Engineer: What surface of the target does this nanobody cover?

Analyst: Mostly beta strands, with some adjoining loop, on an invasion associated locus B family protein from Thauera. Every structure and binding verdict here comes from calculation, not experiment.

Engineer: The target sequence is: MLKARAPRAIPLLLSLSLLLAPSMLRAQVAQGERFGDWVYECQALSGASKACALVQVHSFGEGDKRSVRFNISRPPQGGGVGMSVVVPLGIHLPNGIRGDVDGKNGFAMTPLTCVAQGCIATVPLDAGMIEALKAGRVLNLEFYGNAGRQQVKVAGSLKGITSGLRASGLD

The starting nanobody, numbered sequentially rather than by an antibody scheme, is: EVQLVESGGGLVQAGGSLRLSCAASGSTPGIIARGWYRQAPGKQRVVVASIDSDGSTLYSNSVKGRFTISRDNAKNTVYLQMNSLKPEDTAVYYCWLFGRFGFLYWGQGTQVTVSS

This is the structural model for those sequences.
Amino acid sequence: MLKARAPRAIPLLLSLSLLLAPSMLRAQVAQGERFGDWVYECQALSGASKACALVQVHSFGEGDKRSVRFNISRPPQGGGVGMSVVVPLGIHLPNGIRGDVDGKNGFAMTPLTCVAQGCIATVPLDAGMIEALKAGRVLNLEFYGNAGRQQVKVAGSLKGITSGLRASGLD
Amino acid sequence: EVQLVESGGGLVQAGGSLRLSCAASGSTPGIIARGWYRQAPGKQRVVVASIDSDGSTLYSNSVKGRFTISRDNAKNTVYLQMNSLKPEDTAVYYCWLFGRFGFLYWGQGTQVTVSS
Repeated sequence: MLKARAPRAIPLLLSLSLLLAPSMLRAQVAQGERFGDWVYECQALSGASKACALVQVHSFGEGDKRSVRFNISRPPQGGGVGMSVVVPLGIHLPNGIRGDVDGKNGFAMTPLTCVAQGCIATVPLDAGMIEALKAGRVLNLEFYGNAGRQQVKVAGSLKGITSGLRASGLD
Repeated sequence: EVQLVESGGGLVQAGGSLRLSCAASGSTPGIIARGWYRQAPGKQRVVVASIDSDGSTLYSNSVKGRFTISRDNAKNTVYLQMNSLKPEDTAVYYCWLFGRFGFLYWGQGTQVTVSS
């Protein structure tokens, strides 16, 4: 005879499917997905691995012709989360590149190099700074142009930073 | 998976030479620049040298004329030739790679020790 078998399971496997369904229904972050004013970006690595960053491009100056790029990422070989910025060429590096969150939690960025796309600077983000970013509204960046005579302040947005960091595995 | 592996560090007497290598494994589309930092005990990391995608180089004043950065794109490797070494060059040397979209990758560092 048959059957009896049909009972297997299949209904009980629907119960097992319910256990798996939460996992299968969990949303994955898509390349280019926005979290407020931040964008999730990934590049493929060998195998099935990828490296992902949380990115914001902030325009400023007359006609929004100039921009700053903020990147938050974790090195693939481990280590802590860091932030990098790309600022316009022509800045006065000896005056430094500095940031803060809402006028508090100030930090100095370490210059890396200048290339055609701009000057690059970095800073490690310890747990305290990650929490400050999550609690803040504005990520300020300050640097100097005109041979150090002109202060430039850029007010980047922290809208979406908490969900973006979580989705990127950066908190 | 991008990995940066430094090699070539060690102990050398003042006036000597070392050549550091940093091989990158994995796919890194859109490399913008590569280079070296160093960090001496109790000091902040400082720039040593960089090379961009067009082959343009930059050096810190403390190493200009003594150090030369170069690359071999076929081997996905960047080099730092360090000549006329001084005790103040003693540091952990880190290679880095800055990619499109702001991805920054670091090596684990290699120790360079210059004895007097």

Each step modifies the best design so far, the reference. What does Phe101 to Asp in CDR3 do?

Analyst: It is predicted to be deleterious. The binder's ring rests against target Glu41, and with Asp no reliable pose emerges, possibly because the two carboxylates repel.

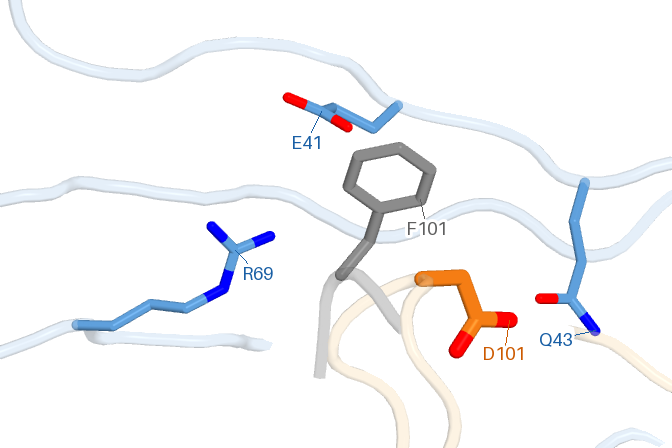
Phe101 to Asp, laid onto the earlier pose, with the old side chain gray, the new one orange, and target Glu41, Gln43 and Arg69 blue. The close-ups each come from a single predicted structure, whose polar contacts are dashed; the discussion ignores those that don't recur across predictions.

Engineer: And Trp96 to Tyr, also in CDR3?

Analyst: The calculation strongly disfavors it. Trp96 covers target Leu112 and Thr113, and the variant has no dependable placement. The smaller ring probably cannot match that coverage.

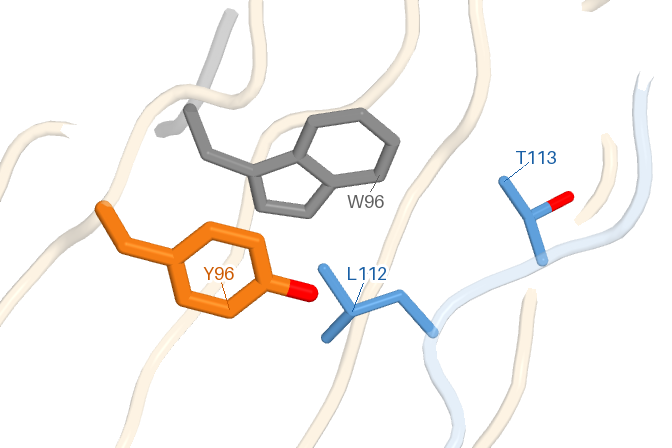
Trp96 to Tyr beside target Leu112 and Thr113.

Engineer: What about Leu104 to Phe in that loop?

Analyst: It is predicted to be neutral, so the reference stands. Phe keeps target Thr122 and adds Leu112, but binder Tyr37 loses Leu112 and binder Asp52 loses target Val115, perhaps an even trade.

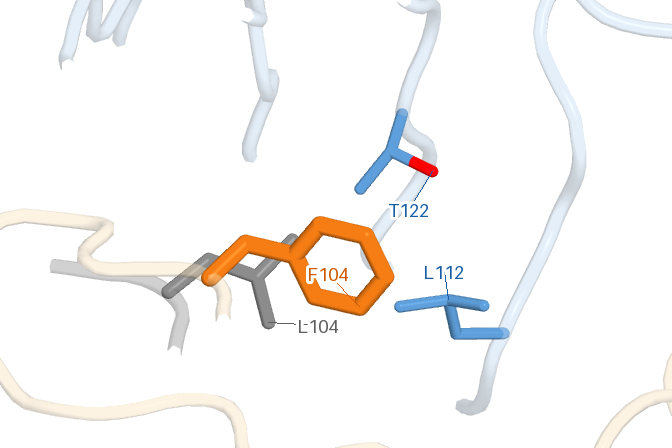
Leu104 to Phe with target Leu112 and Thr122.

Engineer: Suppose Ile32 to Pro in CDR1, Ser50 to Tyr in CDR2 and Tyr105 to Phe in CDR3 come together.

Analyst: A much weaker binder is expected, with no trustworthy pose. In the reference, Ser50 hydrogen-bonds to target Thr113 and Tyr105 to target Gln43, while Ile32 only grazes the surface. Lost bonds, added bulk or proline's rigidity could each be responsible.

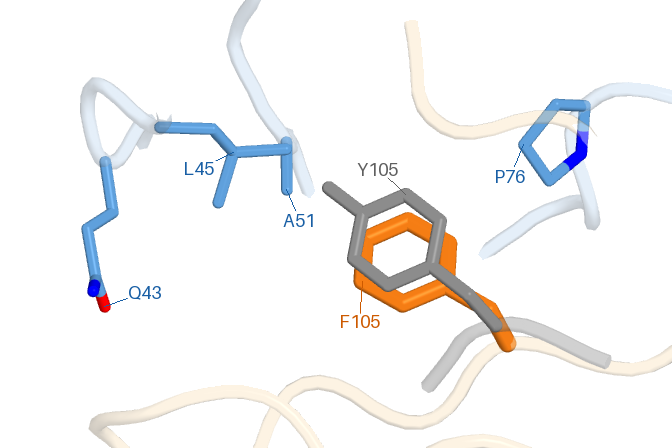
Tyr105 to Phe among target Gln43, Leu45, Ala51 and Pro76.

Engineer: How does Phe98 to Asn in CDR3 fare?

Analyst: It is predicted to be highly deleterious. Phe98 sits on target Val86, Leu112 and Ile120, and with Asn the pose becomes uncertain. A small polar amide likely suits this hydrophobic patch poorly.

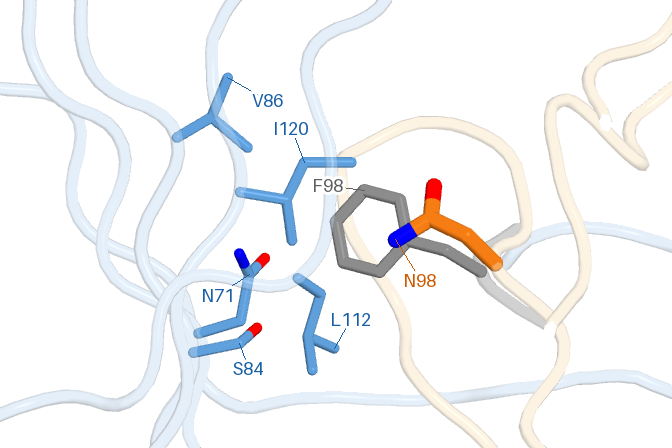
Phe98 to Asn facing target Val86, Leu112 and Ile120.

Engineer: And Phe98 to Val?

Analyst: The calculation is about indifferent, so Phe stays. Val retains only target Ile120, while contacts elsewhere come and go, with binder Phe101 and Phe103 reaching target Asn71. A smaller residue seems tolerable if nonpolar.

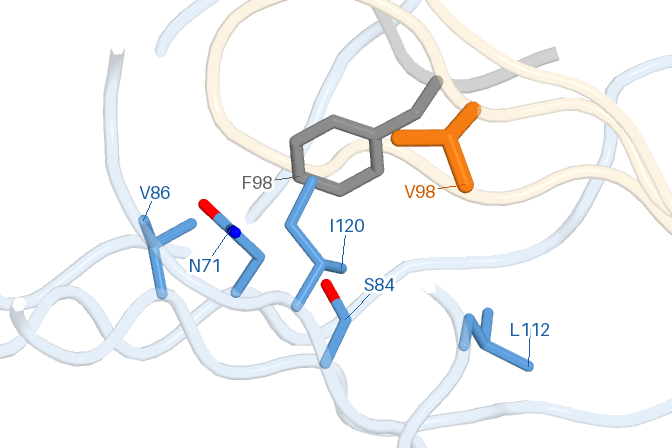
Phe98 to Val with target Asn71, Val86, Leu112 and Ile120.

Engineer: What of Gly26 to Phe in CDR1?

Analyst: It is strongly favored by the calculation and becomes the reference. Gly merely brushes target Ser46, whereas Phe lies against target Leu45, and neighboring binder Ser27 gains backbone hydrogen bonding with Ser46. This anchorage apparently outweighs some lost packing elsewhere.

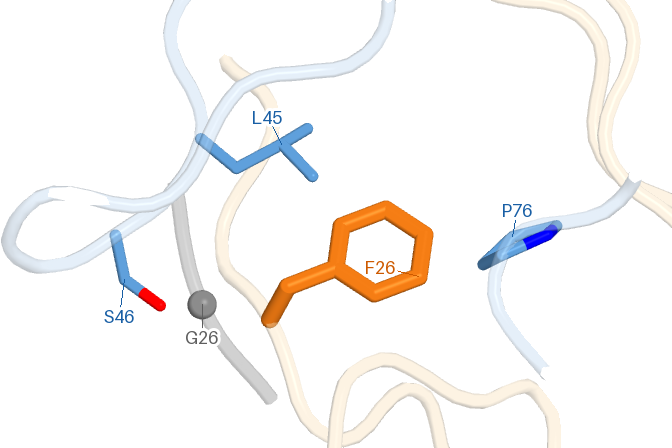
Gly26 to Phe near target Leu45, Ser46 and Pro76.

Engineer: From there, Leu104 to Gly?

Analyst: Expected binding is much weaker. Leu now contacts target Ser84, Leu112 and Thr122, while Gly hardly reaches the surface. New hydrogen bonds elsewhere do not seem to repay the missing side chain.

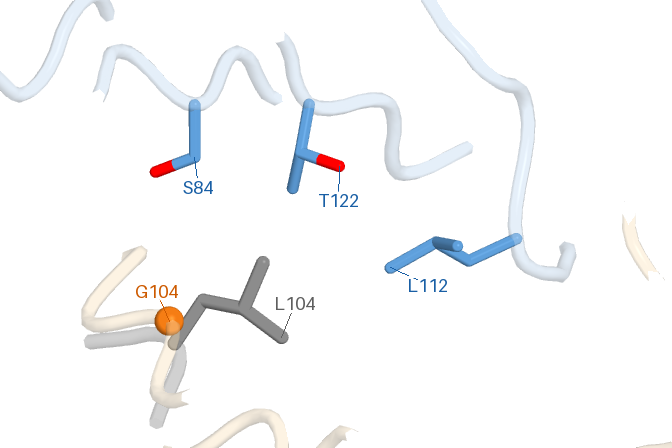
Leu104 to Gly with target Ser84, Leu112 and Thr122.

Engineer: What does Phe26 to Tyr do?

Analyst: It is heavily disfavored by the calculation. The ring leaves target Leu45, and binder Ser27 and Thr28 lose hydrogen bonds to target Ser46 and Gln43, respectively. The added hydroxyl may fit badly there and displace CDR1.

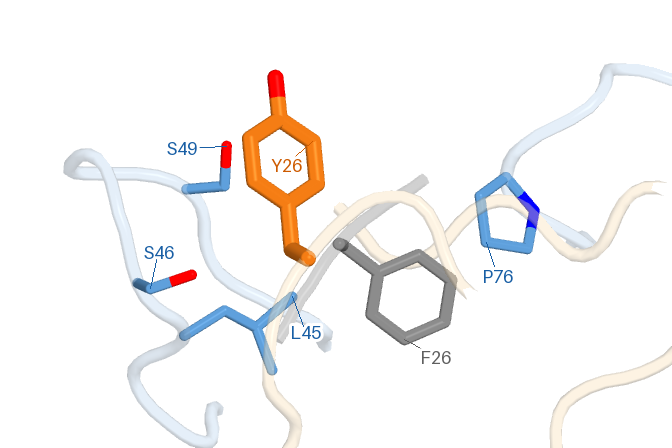
Phe26 to Tyr near target Leu45, Ser46 and Ser49.

Engineer: And Leu58 to Tyr in CDR2?

Analyst: This replacement is predicted to be beneficial and is carried forward. Either residue only skims target Thr113. Hydrogen bonds appear from framework Arg45 and Gln108 to target Thr110 and Gly78, but the local contacts do not explain the gain.

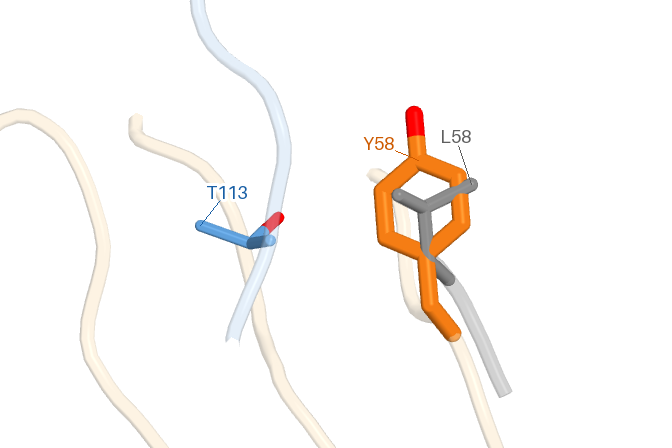
Leu58 to Tyr beside target Thr113.

Engineer: How does Leu104 to Gly fare on this reference?

Analyst: Again it is predicted to be highly deleterious. Packing against target Ser84 and Leu112 fades, and binder Tyr37 also loses Leu112, suggesting that this position needs bulk.

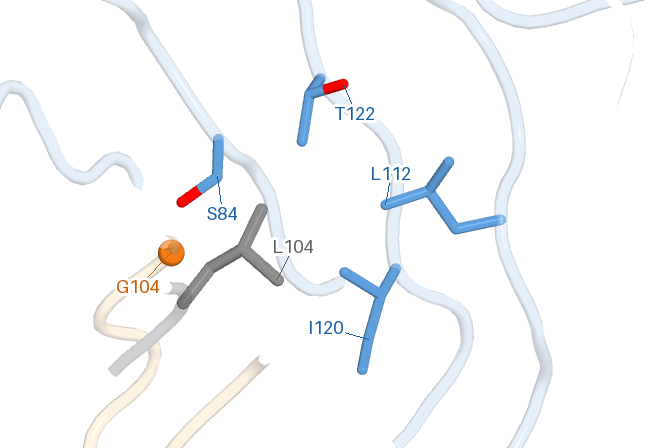
Leu104 to Gly with target Ser84, Leu112, Ile120 and Thr122.

Engineer: What about Phe98 to Tyr?

Analyst: The variant is expected to be a far weaker binder. The ring keeps target Val86 and Ile120 but loses Val115. Its hydroxyl finds no hydrogen bond to the target, which is probably costly in nonpolar surroundings.

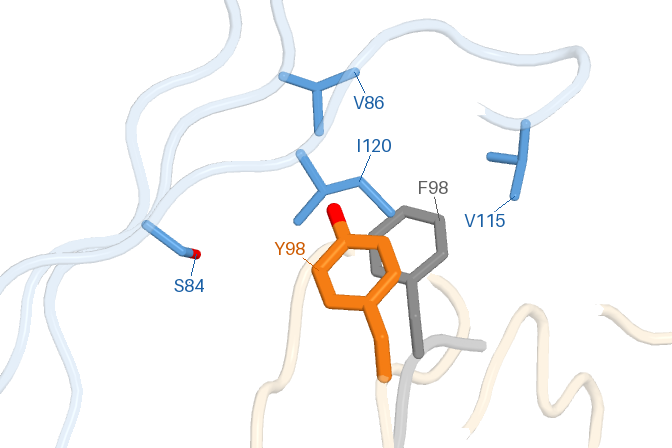
Phe98 to Tyr among target Ser84, Val86, Val115 and Ile120.

Engineer: And Phe98 to Tyr together with Phe101 to Val and Phe103 to Val, all in CDR3?

Analyst: The calculation favors this step, making it the reference. The pose shifts, and Tyr98 hydrogen-bonds to target Asn71 and Ser84 while contacting Leu112 and Ile120. Val101 spreads from target Gln43 to Glu41, Cys42 and Ala53, previously covered by Phe103, and Val103 meets target Ala51 and Pro75. The smaller side chains may let the hydroxyl reach partners, though neither valine's contribution is isolated.

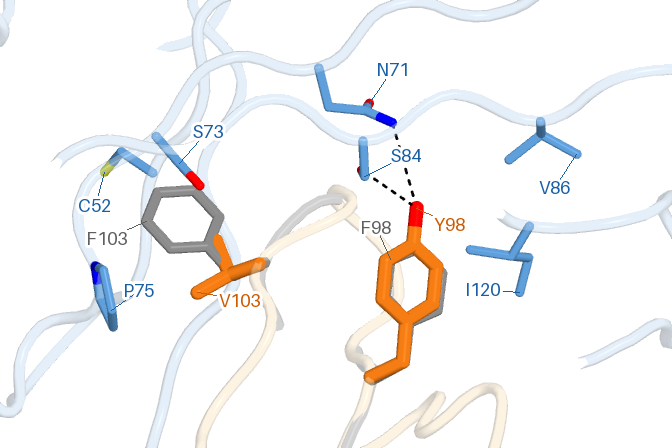
Phe103 to Val and Phe98 to Tyr, with the old binder laid onto the new pose, near target Asn71, Pro75, Ser84 and Ile120.

Engineer: What does Leu104 to Met do?

Analyst: The predicted effect is neutral, and Leu remains. Met gives up target Thr122 but holds Leu112, which seems sufficient.

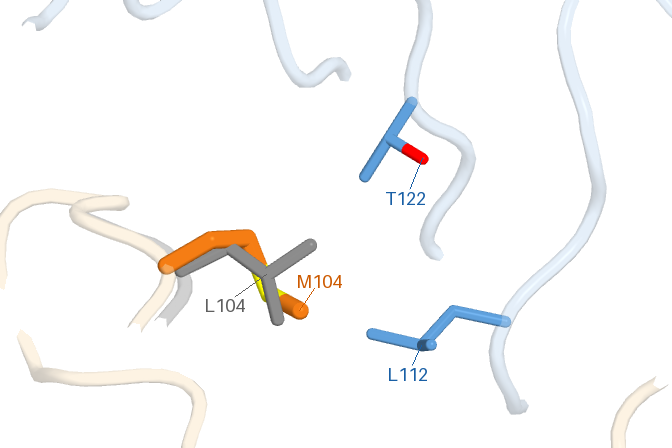
Leu104 to Met with target Leu112 and Thr122.

Engineer: Suppose Pro29 to Leu in CDR1 accompanies Tyr98 to Phe and Arg100 to Leu in CDR3.

Analyst: A weaker binder is expected. Position 29 loses its backbone hydrogen bond to target Gln43, while position 100 keeps its own. Phe98 still packs but cannot hydrogen-bond to target Asn71 and Ser84. Either loss could matter, and the blame cannot be divided among the replacements.

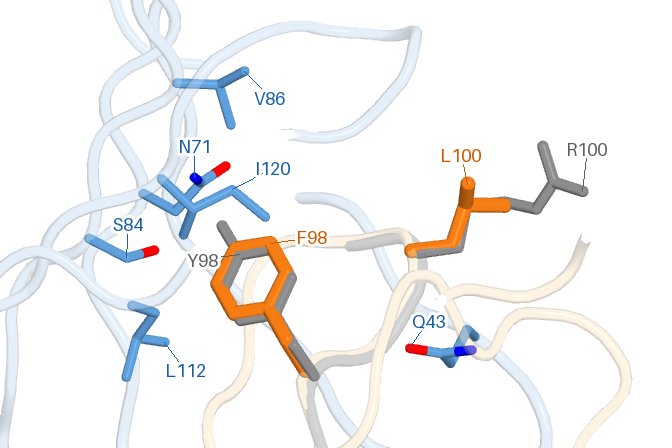
Tyr98 to Phe and Arg100 to Leu near target Gln43, Asn71 and Ser84.

Engineer: And Gly102 to Thr in CDR3?

Analyst: The calculation disfavors it sharply. Thr trades a backbone hydrogen bond to target Ser84 for a bond to Asn71, and binder Thr28 loses its bonds to target Gln43 and Ala44. Glycine may permit a loop shape that a branched residue hinders.

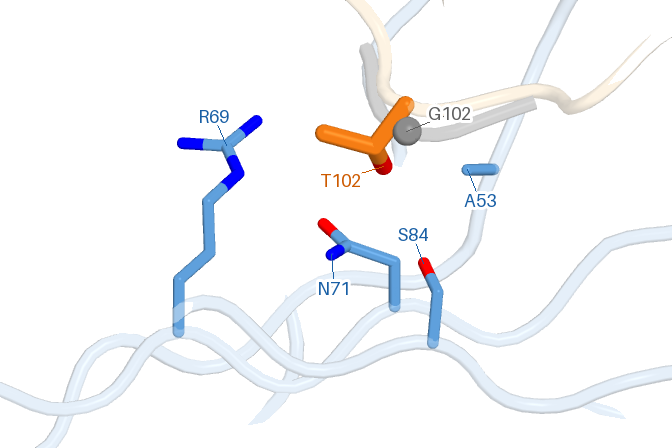
Gly102 to Thr with target Ala53, Arg69, Asn71 and Ser84.

Engineer: Which design is best overall?

Analyst: The one carrying Gly26 to Phe, Leu58 to Tyr, Phe98 to Tyr, Phe101 to Val and Phe103 to Val. It has a confidently modelled interface and is expected to be a much stronger binder than the start.

Its sequence is: EVQLVESGGGLVQAGGSLRLSCAASFSTPGIIARGWYRQAPGKQRVVVASIDSDGSTYYSNSVKGRFTISRDNAKNTVYLQMNSLKPEDTAVYYCWLYGRVGVLYWGQGTQVTVSS

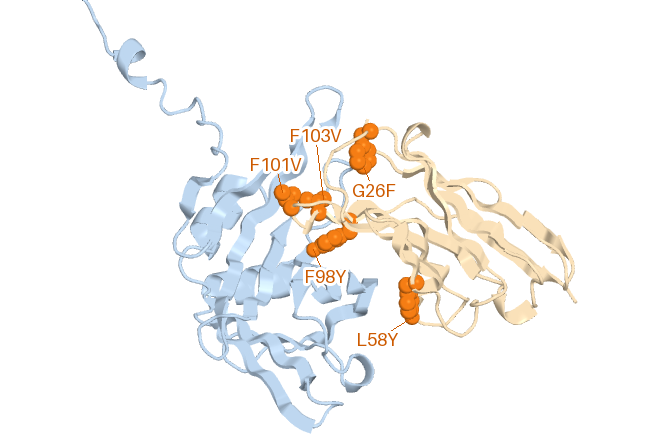
The final complex, with the target pale blue, the binder pale orange and the changed side chains as orange spheres.

Engineer: So what does this target want from a binder?

Analyst: The predictions favor nonpolar cover for two areas, supported by hydrogen bonds. Target Leu45 takes binder Phe26, with backbone pairing alongside. The patch around target Leu112 and Ile120 takes binder Trp96, the residue at 98, and a sizable hydrophobic side chain at 104, where Phe and Met each roughly match Leu. Tyr98 is favored only in company with Val101 and Val103, where its hydroxyl reaches target Asn71 and Ser84. Binder Tyr58 is also favored, for unclear reasons.

The predictions argue against Tyr at binder positions 26 or 96, Asn at 98, Asp at 101, Thr in place of Gly102, and Gly at 104. More broadly, they suggest that a polar group added to a packed part of this interface needs a partner within reach.